The target is a C-type lectin domain-containing protein from Diabrotica, possibly a single domain of it.

Target sequence: MCFKFVRVFILVNAFLSNYVNAQNLDQFGDPQYQPSLHLITNGNKSYYIGDIFQGNFFRSEQFCRQHGMNLVSISSSEENDFLKTVIVKQGKKSGDESDEFWTSGTKLPDSHKWIWFTTGRTIPYFNWLKGQPDSNKDYQCIQAKITNDVLQWSNKDCWEEYHFICETTRAVLEGTAINNDYSHLINARY

Starting nanobody, numbered sequentially along the chain: QVQLQESGGGLVQAGGSLRLSCTVSGRIEDGHQIGWFRQAAGKGREFVAAMIWYPGRTYHTDSVKGRFTISKDSAKNTMYLQMNSLKPEDTAVYYCAHARRARSDLREKDFANWGQGTQVTVSS

Modelled complex:
Amino acid sequence: MCFKFVRVFILVNAFLSNYVNAQNLDQFGDPQYQPSLHLITNGNKSYYIGDIFQGNFFRSEQFCRQHGMNLVSISSSEENDFLKTVIVKQGKKSGDESDEFWTSGTKLPDSHKWIWFTTGRTIPYFNWLKGQPDSNKDYQCIQAKITNDVLQWSNKDCWEEYHFICETTRAVLEGTAINNDYSHLINARY
Amino acid sequence: QVQLQESGGGLVQAGGSLRLSCTVSGRIEDGHQIGWFRQAAGKGREFVAAMIWYPGRTYHTDSVKGRFTISKDSAKNTMYLQMNSLKPEDTAVYYCAHARRARSDLREKDFANWGQGTQVTVSS
């Protein structure tokens, strides 16, 4: 039995045959407490566009982790363009606030390097909005917004509240025989 | 819902100080934001300062930085605006307002609940 693919235990769908110990999810007690998430898959990642509520960076990451995911890392211009397409297809809610999303990008650990919190790696690719990053030293988290038909990034105060994007990755999912249907998402990353 | 009541306005000479209070009825959630706007005669309302209730992050418009300080007393559900080095240009009705989301670039439209306002007049 190969256990090297199970690193994080957040149960997204309680009815799937995940290896993950769901004891912490049993603390929620109520099946209604585990909402169904609509995921969009591209290549080795699946995404949740969190447009139901706005949270700060920390609450947004907590939500993602509670559902077997993490805040999104955007590793290429191709991934950035795909996310723009997904956001558009989901349909923006009314107002500017509904199209602004937390990513996992932060420099909180040392105030110097931008990292993807999800991967722990230094960010090598950026798509900053013109005039970004802002020089305010308190703006230590990366938010993304569609501007001029491009998903562009700004640094914001991590305590500001936005929508958010969660991800899961192929490396987490490869440990399951069911990686090609949705039952595998719960088992692999969790 | 949240209701807001301002107090502490009045007449003061230029260079003087005033402290405004905004008392909030109802529960203020951690991500809620309470802010001050002001409206001079014949002008629209402009942002002055705001606080994200938890952890107490504050934001000020550039024209008041260093002169105005925002603070809170969580036990009394009250936010304060300490206004120092007042100028005639600070003359306005000052409004307390509440937004359910925390942002550093809040605009008037982002605030859903408003107080009645308190007049501040700075004489030369």

All structures and changes in binding described here are computational predictions, and none has been confirmed by measurement.

## Mutant 1: R57Y, D105I

Making R57Y and D105I in the starting nanobody is predicted to be very harmful. The binder's R57, in CDR2, forms salt bridges with target D138 and D157 and packs against target W159. Tyrosine cannot supply that charge, which may outweigh any relief from removing CDR3's D105 from beside the similarly charged target E160. The mutant has no reliable pose, and the starting sequence remains the working design.

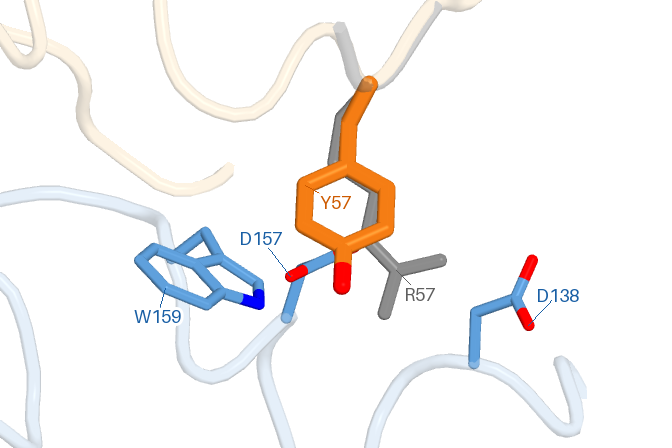
R57Y overlaid on the earlier pose near target D138, D157 and W159, with the old side chain gray, the new one orange and target residues blue. Dashes in these pictures mark polar contacts in a single prediction; a bond that most other predictions lack is treated as absent in the text.

## Mutant 2: R101H, R103Y

With R101H and R103Y in CDR3, the nanobody is predicted to bind far worse. Binder R101 pairs with target E97, while binder R103 pairs with target E100 and rests against target Y162. Tyrosine and a mostly neutral histidine are poor partners for these acids, which may explain why no dependable complex emerges. Neither mutation is kept.

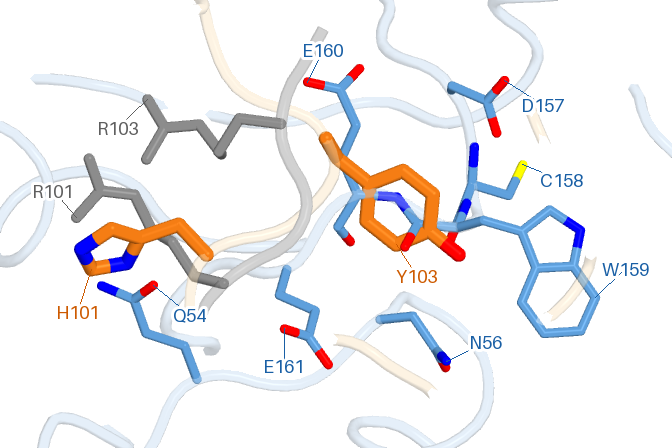
R103Y and R101H overlaid on the earlier pose, with target Q54, W159, E160 and E161.

## Mutant 3: S104I

S104I, in CDR3, is expected to help. The serine hydrogen bonds to target Y139 and E160. Isoleucine gives up those side-chain bonds but keeps the backbone bond to E160 and packs against Y139, D157 and E160, so filling this space seems worth more than the hydroxyl. Elsewhere, binder R103 gains a hydrogen bond to target Q54, and binder Y59 loses one to target D157. This becomes the working design.

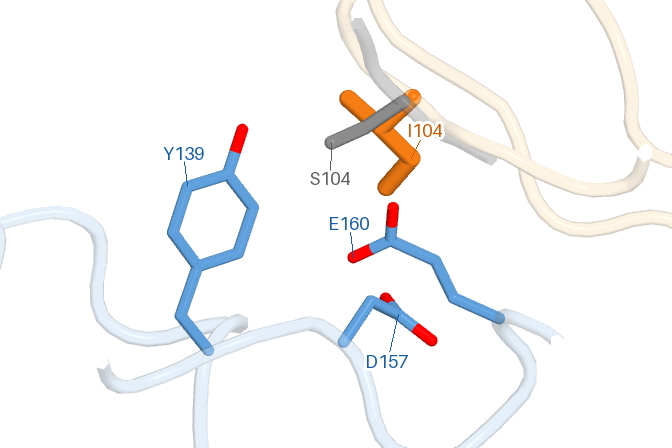
S104I beside target Y139, D157 and E160.

## Mutant 4: R103F

On its own, R103F is predicted to hurt badly. The arginine forms a salt bridge with target E100, hydrogen bonds to target Q54 and the backbone of E161, and lies against Y162. Phenylalanine offers packing but no charge or hydrogen bonds, a likely reason the model finds no convincing pose. The arginine stays.

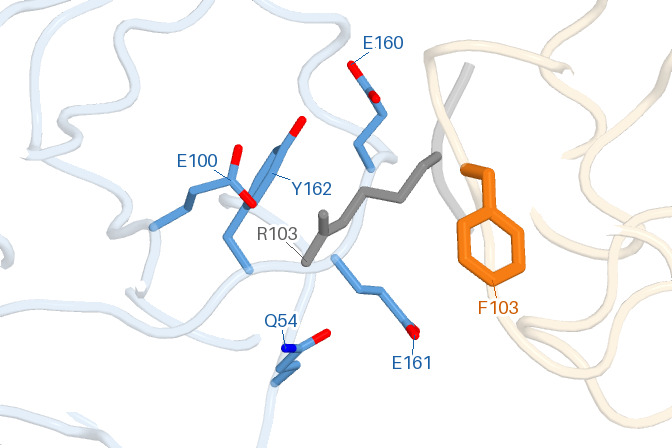
R103F overlaid on the earlier pose, with target Q54, E100, E161 and Y162.

## Mutant 5: I52R, R57L, R103Y, I104M

The combination of I52R, R57L, R103Y and I104M is predicted to bind much worse. It removes the salt bridges of binder R57 and R103 and changes the side chain lying against target Y139. The new arginine replaces an isoleucine that only grazes target E160 and apparently cannot compensate. No pose is trustworthy, the blame cannot be divided, and the mutant is dropped.

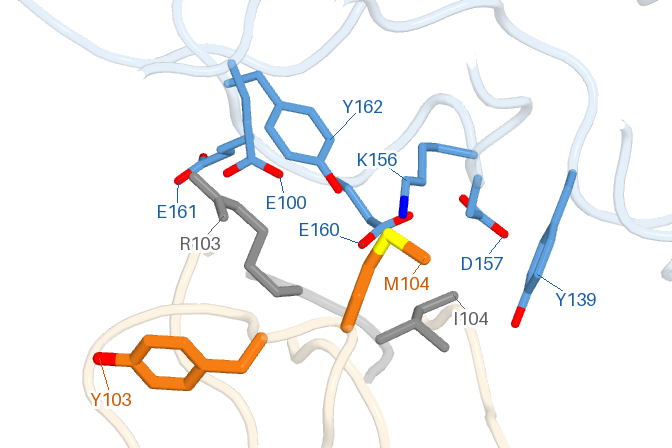
I104M and R103Y overlaid on the earlier pose, with target E100, Y139, E160 and Y162.

## Mutant 6: R103I

R103I alone is predicted to be harmful. Isoleucine only brushes target E160 and E161, giving up the arginine's contacts with Q54, E100 and Y162. Binder R101 moves in to pack against Q54 and pair with E100, and binder I52 packs against target W159. This rearrangement may cushion the loss, but the working design keeps R103.

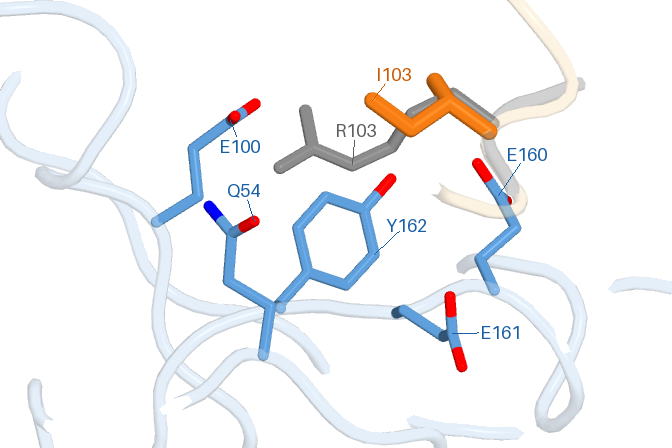
R103I among target Q54, E100, E160, E161 and Y162.

## Mutant 7: R100P, I104R

Together, R100P and I104R are predicted to be helpful. Binder position 100 has no lasting contact with the target as either residue. R104 preserves the isoleucine's packing and backbone bond to target E160, and adds salt bridges with target D138 and D157. Its long stem and charged tip suit this acidic patch, making it the likelier contributor, although proline could also help by stiffening CDR3. Both mutations enter the working design.

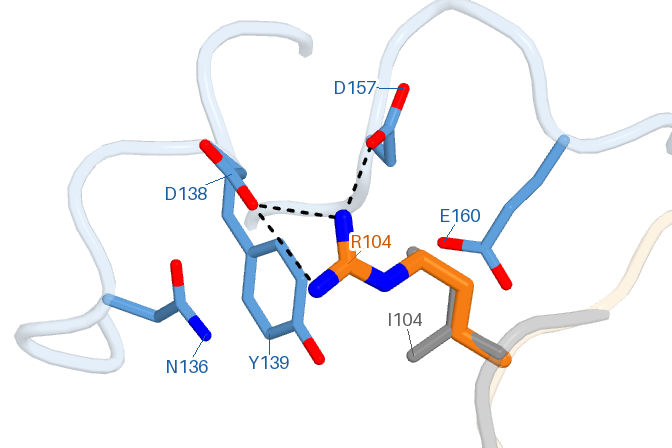
I104R with target D138, Y139, D157 and E160.

## Mutant 8: I52N, R57I, T58S, R103F

A mutant carrying I52N, R57I, T58S and R103F is expected to bind far worse. Binder I52 and T58 make only glancing contacts, with target W159 and D138 respectively. The larger losses are probably the salt bridges from R57 to target D138 and D157 and from R103 to target E100. No reliable pose remains, and all of these mutations are discarded.

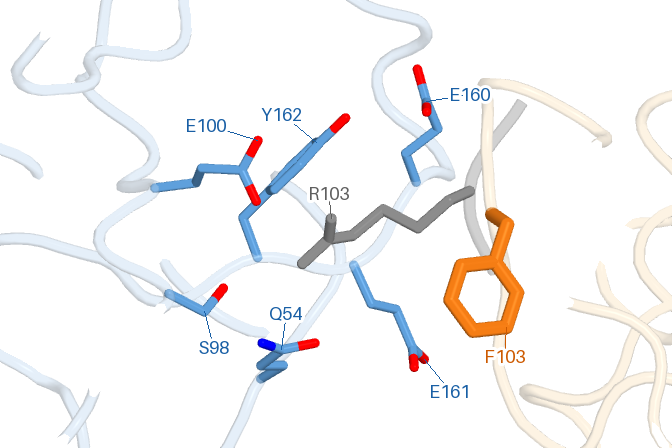
R103F overlaid on the earlier pose, near target Q54, E100, E161 and Y162.

## Mutant 9: A102N, R104S, D105E, D110Y

Changing CDR3 with A102N, R104S, D105E and D110Y is predicted to be very harmful. Serine cannot make R104's salt bridges, and asparagine adds bulk where A102 sits against target E161. D105E retains a negative charge near target E100 and E160, while binder D110 has no steady contact to lose. The model cannot place this mutant with confidence, so the cause stays uncertain and the working design is unchanged.

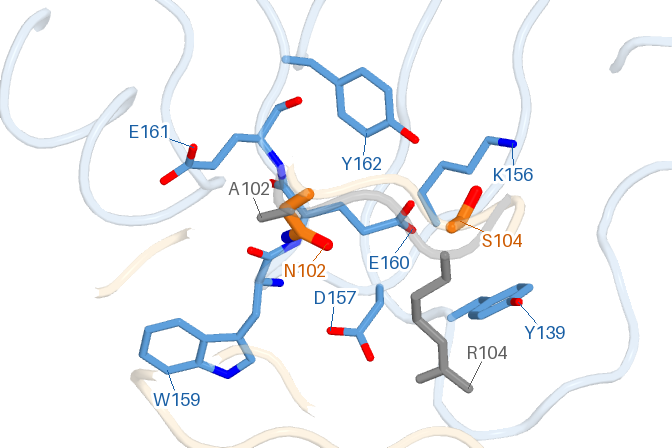
R104S and A102N overlaid on the earlier pose, with target Y139, D157, E160 and E161.

## Mutant 10: R103I

R103I, now in the background containing P100 and R104, is expected to hurt severely. It again removes the arginine's bonds to target Q54, E100 and E161, but this time no dependable pose appears. The contacts do not explain why the penalty is greater than in mutant 6. The mutation is set aside.

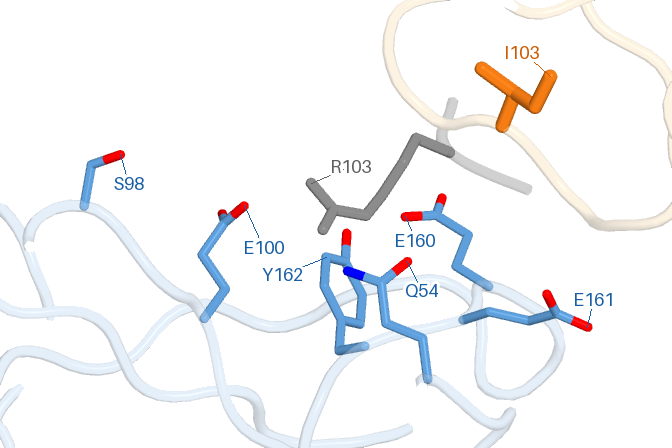
R103I with target Q54, S98, E100, E161 and Y162.

## Mutant 11: G31I, Y54H, R103I, D110W

With G31I, Y54H, R103I and D110W, the nanobody is predicted to bind better. Binder H54 packs against target W159 as the tyrosine did, I31 and W110 make no steady contact, and I103 only skims target E160 and E161. Binder R101 takes over target Q54 and E100, and H32 in CDR1 gains a hydrogen bond to target E161. Binder D105 no longer sits close to target E160, though R57 loses its packing on W159.

R101 made the same move in mutant 6, so that alone cannot explain the gain. The accompanying mutations may reshape the loops so that I103 is tolerated, but none can be credited individually. All four are carried into the working design.

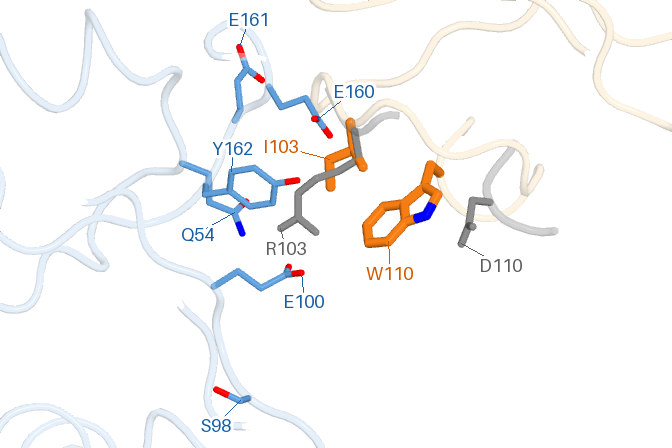
R103I and D110W, shown with target Q54, E100, E160, E161 and Y162.

## Mutant 12: R57K, R101D, I103H, R104Y

R57K, R101D, I103H and R104Y together are predicted to bind much worse. R101D puts a negative charge where the binder paired with target E100, and R104Y removes a positive one from target D138 and D157. Lysine keeps the charge at 57, and I103 had little contact to lose, so the changes at 101 and 104 are the likelier causes. The mutant has no credible pose and is not kept.

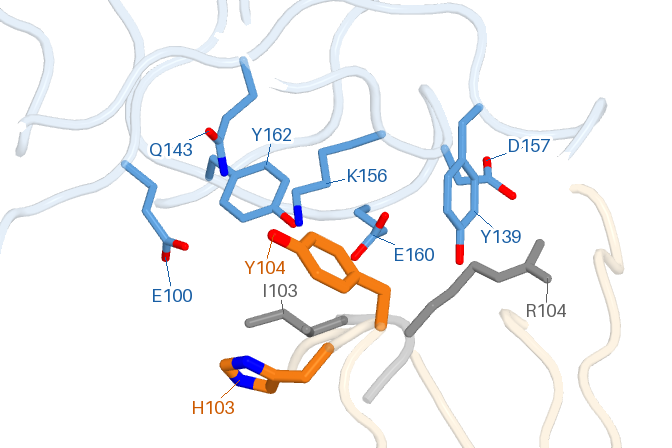
R104Y and I103H overlaid on the earlier pose, with target E100, Y139, D157, E160 and Y162.

## Mutant 13: A102L

The single mutation A102L is predicted to be very harmful. Binder A102 packs against target E161 and hydrogen bonds to it through its own backbone, including a backbone-to-backbone bond. Such bonds need a close approach, which leucine probably obstructs, although there is no reliable pose to confirm this. Alanine is retained.

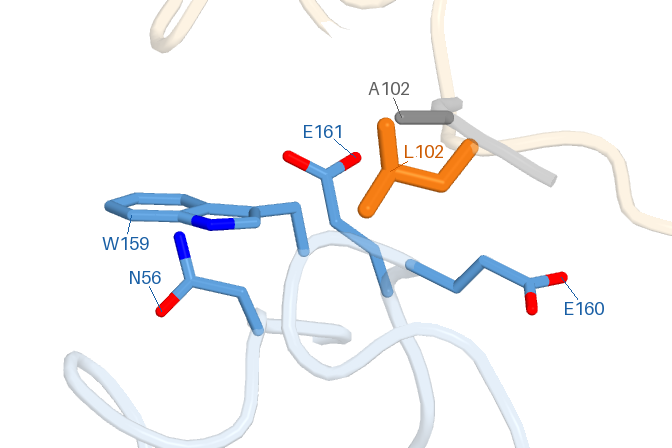
A102L overlaid on the earlier pose, with target N56, W159, E160 and E161.

## Mutant 14: P55Y, R57Y, A102N, I103N

Combining P55Y, R57Y, A102N and I103N is expected to hurt greatly. The CDR2 mutations replace a proline resting on target W159 and remove R57's salt bridges to target D138 and D157. In CDR3, the lightly engaged I103 is replaced and the side chain against target E161 grows. Any of these could contribute to the lack of a dependable pose, and none is adopted.

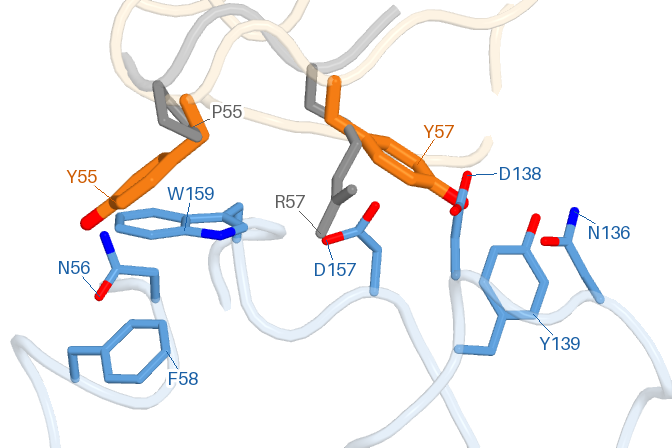
R57Y and P55Y overlaid on the earlier pose, with target D138, D157 and W159.

## Mutant 15: R101Y

R101Y is predicted to make the nanobody bind far worse. In the working design, R101 forms the salt bridge to target E100, packs against target Q54 and hydrogen bonds to the backbone of E161. The mutant adopts a different pose, with the tyrosine merely grazing target R59. With R103 already gone, R101 seems to anchor this side of the interface, and it stays.

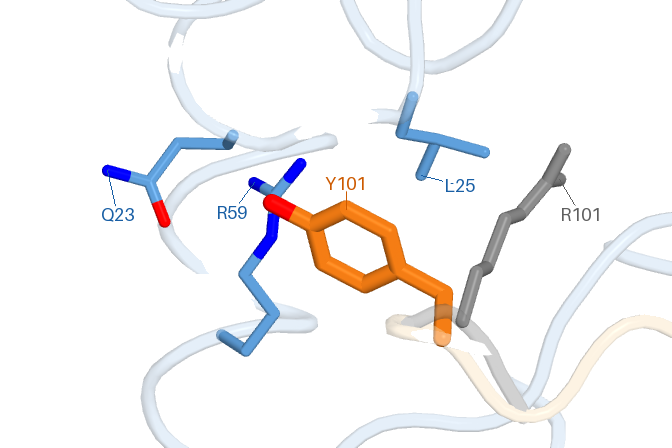
R101Y with the old binder overlaid on the new pose, near target Q23, L25 and R59.

## Mutant 16: A102K

A large loss of binding is predicted for A102K. A positive charge might seem attractive beside target E160 and E161, yet no convincing complex forms. As with leucine, the longer side chain probably has no room where the binder's backbone meets E161. The working design keeps A102.

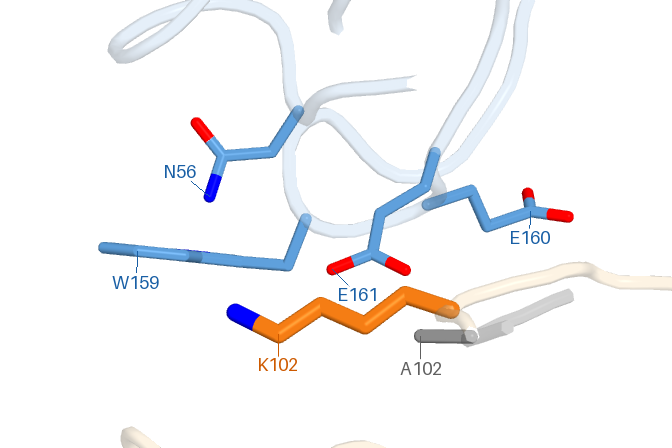
A102K overlaid on the earlier pose, beside target N56, W159, E160 and E161.

## Mutant 17: A102G, R104S

The pair A102G and R104S is predicted to be very harmful. Glycine removes the methyl group that packs against target E161 and may loosen the loop. Serine gives up R104's salt bridges to target D138 and D157 and much of its packing surface. The effects cannot be separated, no pose is reliable, and neither mutation is kept.

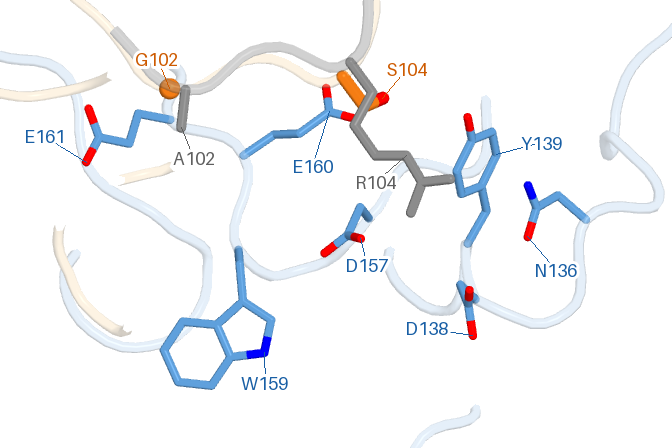
R104S and A102G with target D138, Y139, D157, E160 and E161.

## What the target favors

The best design is mutant 11, which is predicted to bind far better than the start and has a confidently modelled interface. It carries G31I, Y54H, R100P, R103I, S104R and D110W.

Final sequence: QVQLQESGGGLVQAGGSLRLSCTVSGRIEDIHQIGWFRQAAGKGREFVAAMIWHPGRTYHTDSVKGRFTISKDSAKNTMYLQMNSLKPEDTAVYYCAHAPRAIRDLREKWFANWGQGTQVTVSS

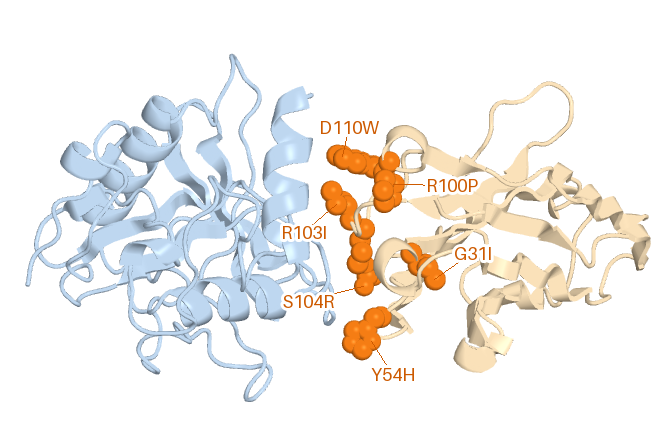
The final complex, with the target pale blue, the binder pale orange and side chains that differ from the start as orange spheres.

The predictions favor positive charge facing the target's acidic loops. Binder R57 and R104 both pair with target D138 and D157, and R104 also packs against Y139 and E160. R57 was never changed alone, so the evidence for it is indirect. Target E100 is best met by an arginine, supplied first from binder position 103 and finally from 101.

Binder position 102 favors alanine, which lets the backbone bond to target E161, with binder H32 bonding to the same residue. Target W159 is covered by the nonpolar and ring side chains of binder I52, H54 and P55.

The predictions argue against bulk at 102 even when it is positively charged, against aromatic or acidic replacements for the arginines that form salt bridges, and against exchanging R103 without other changes that compensate.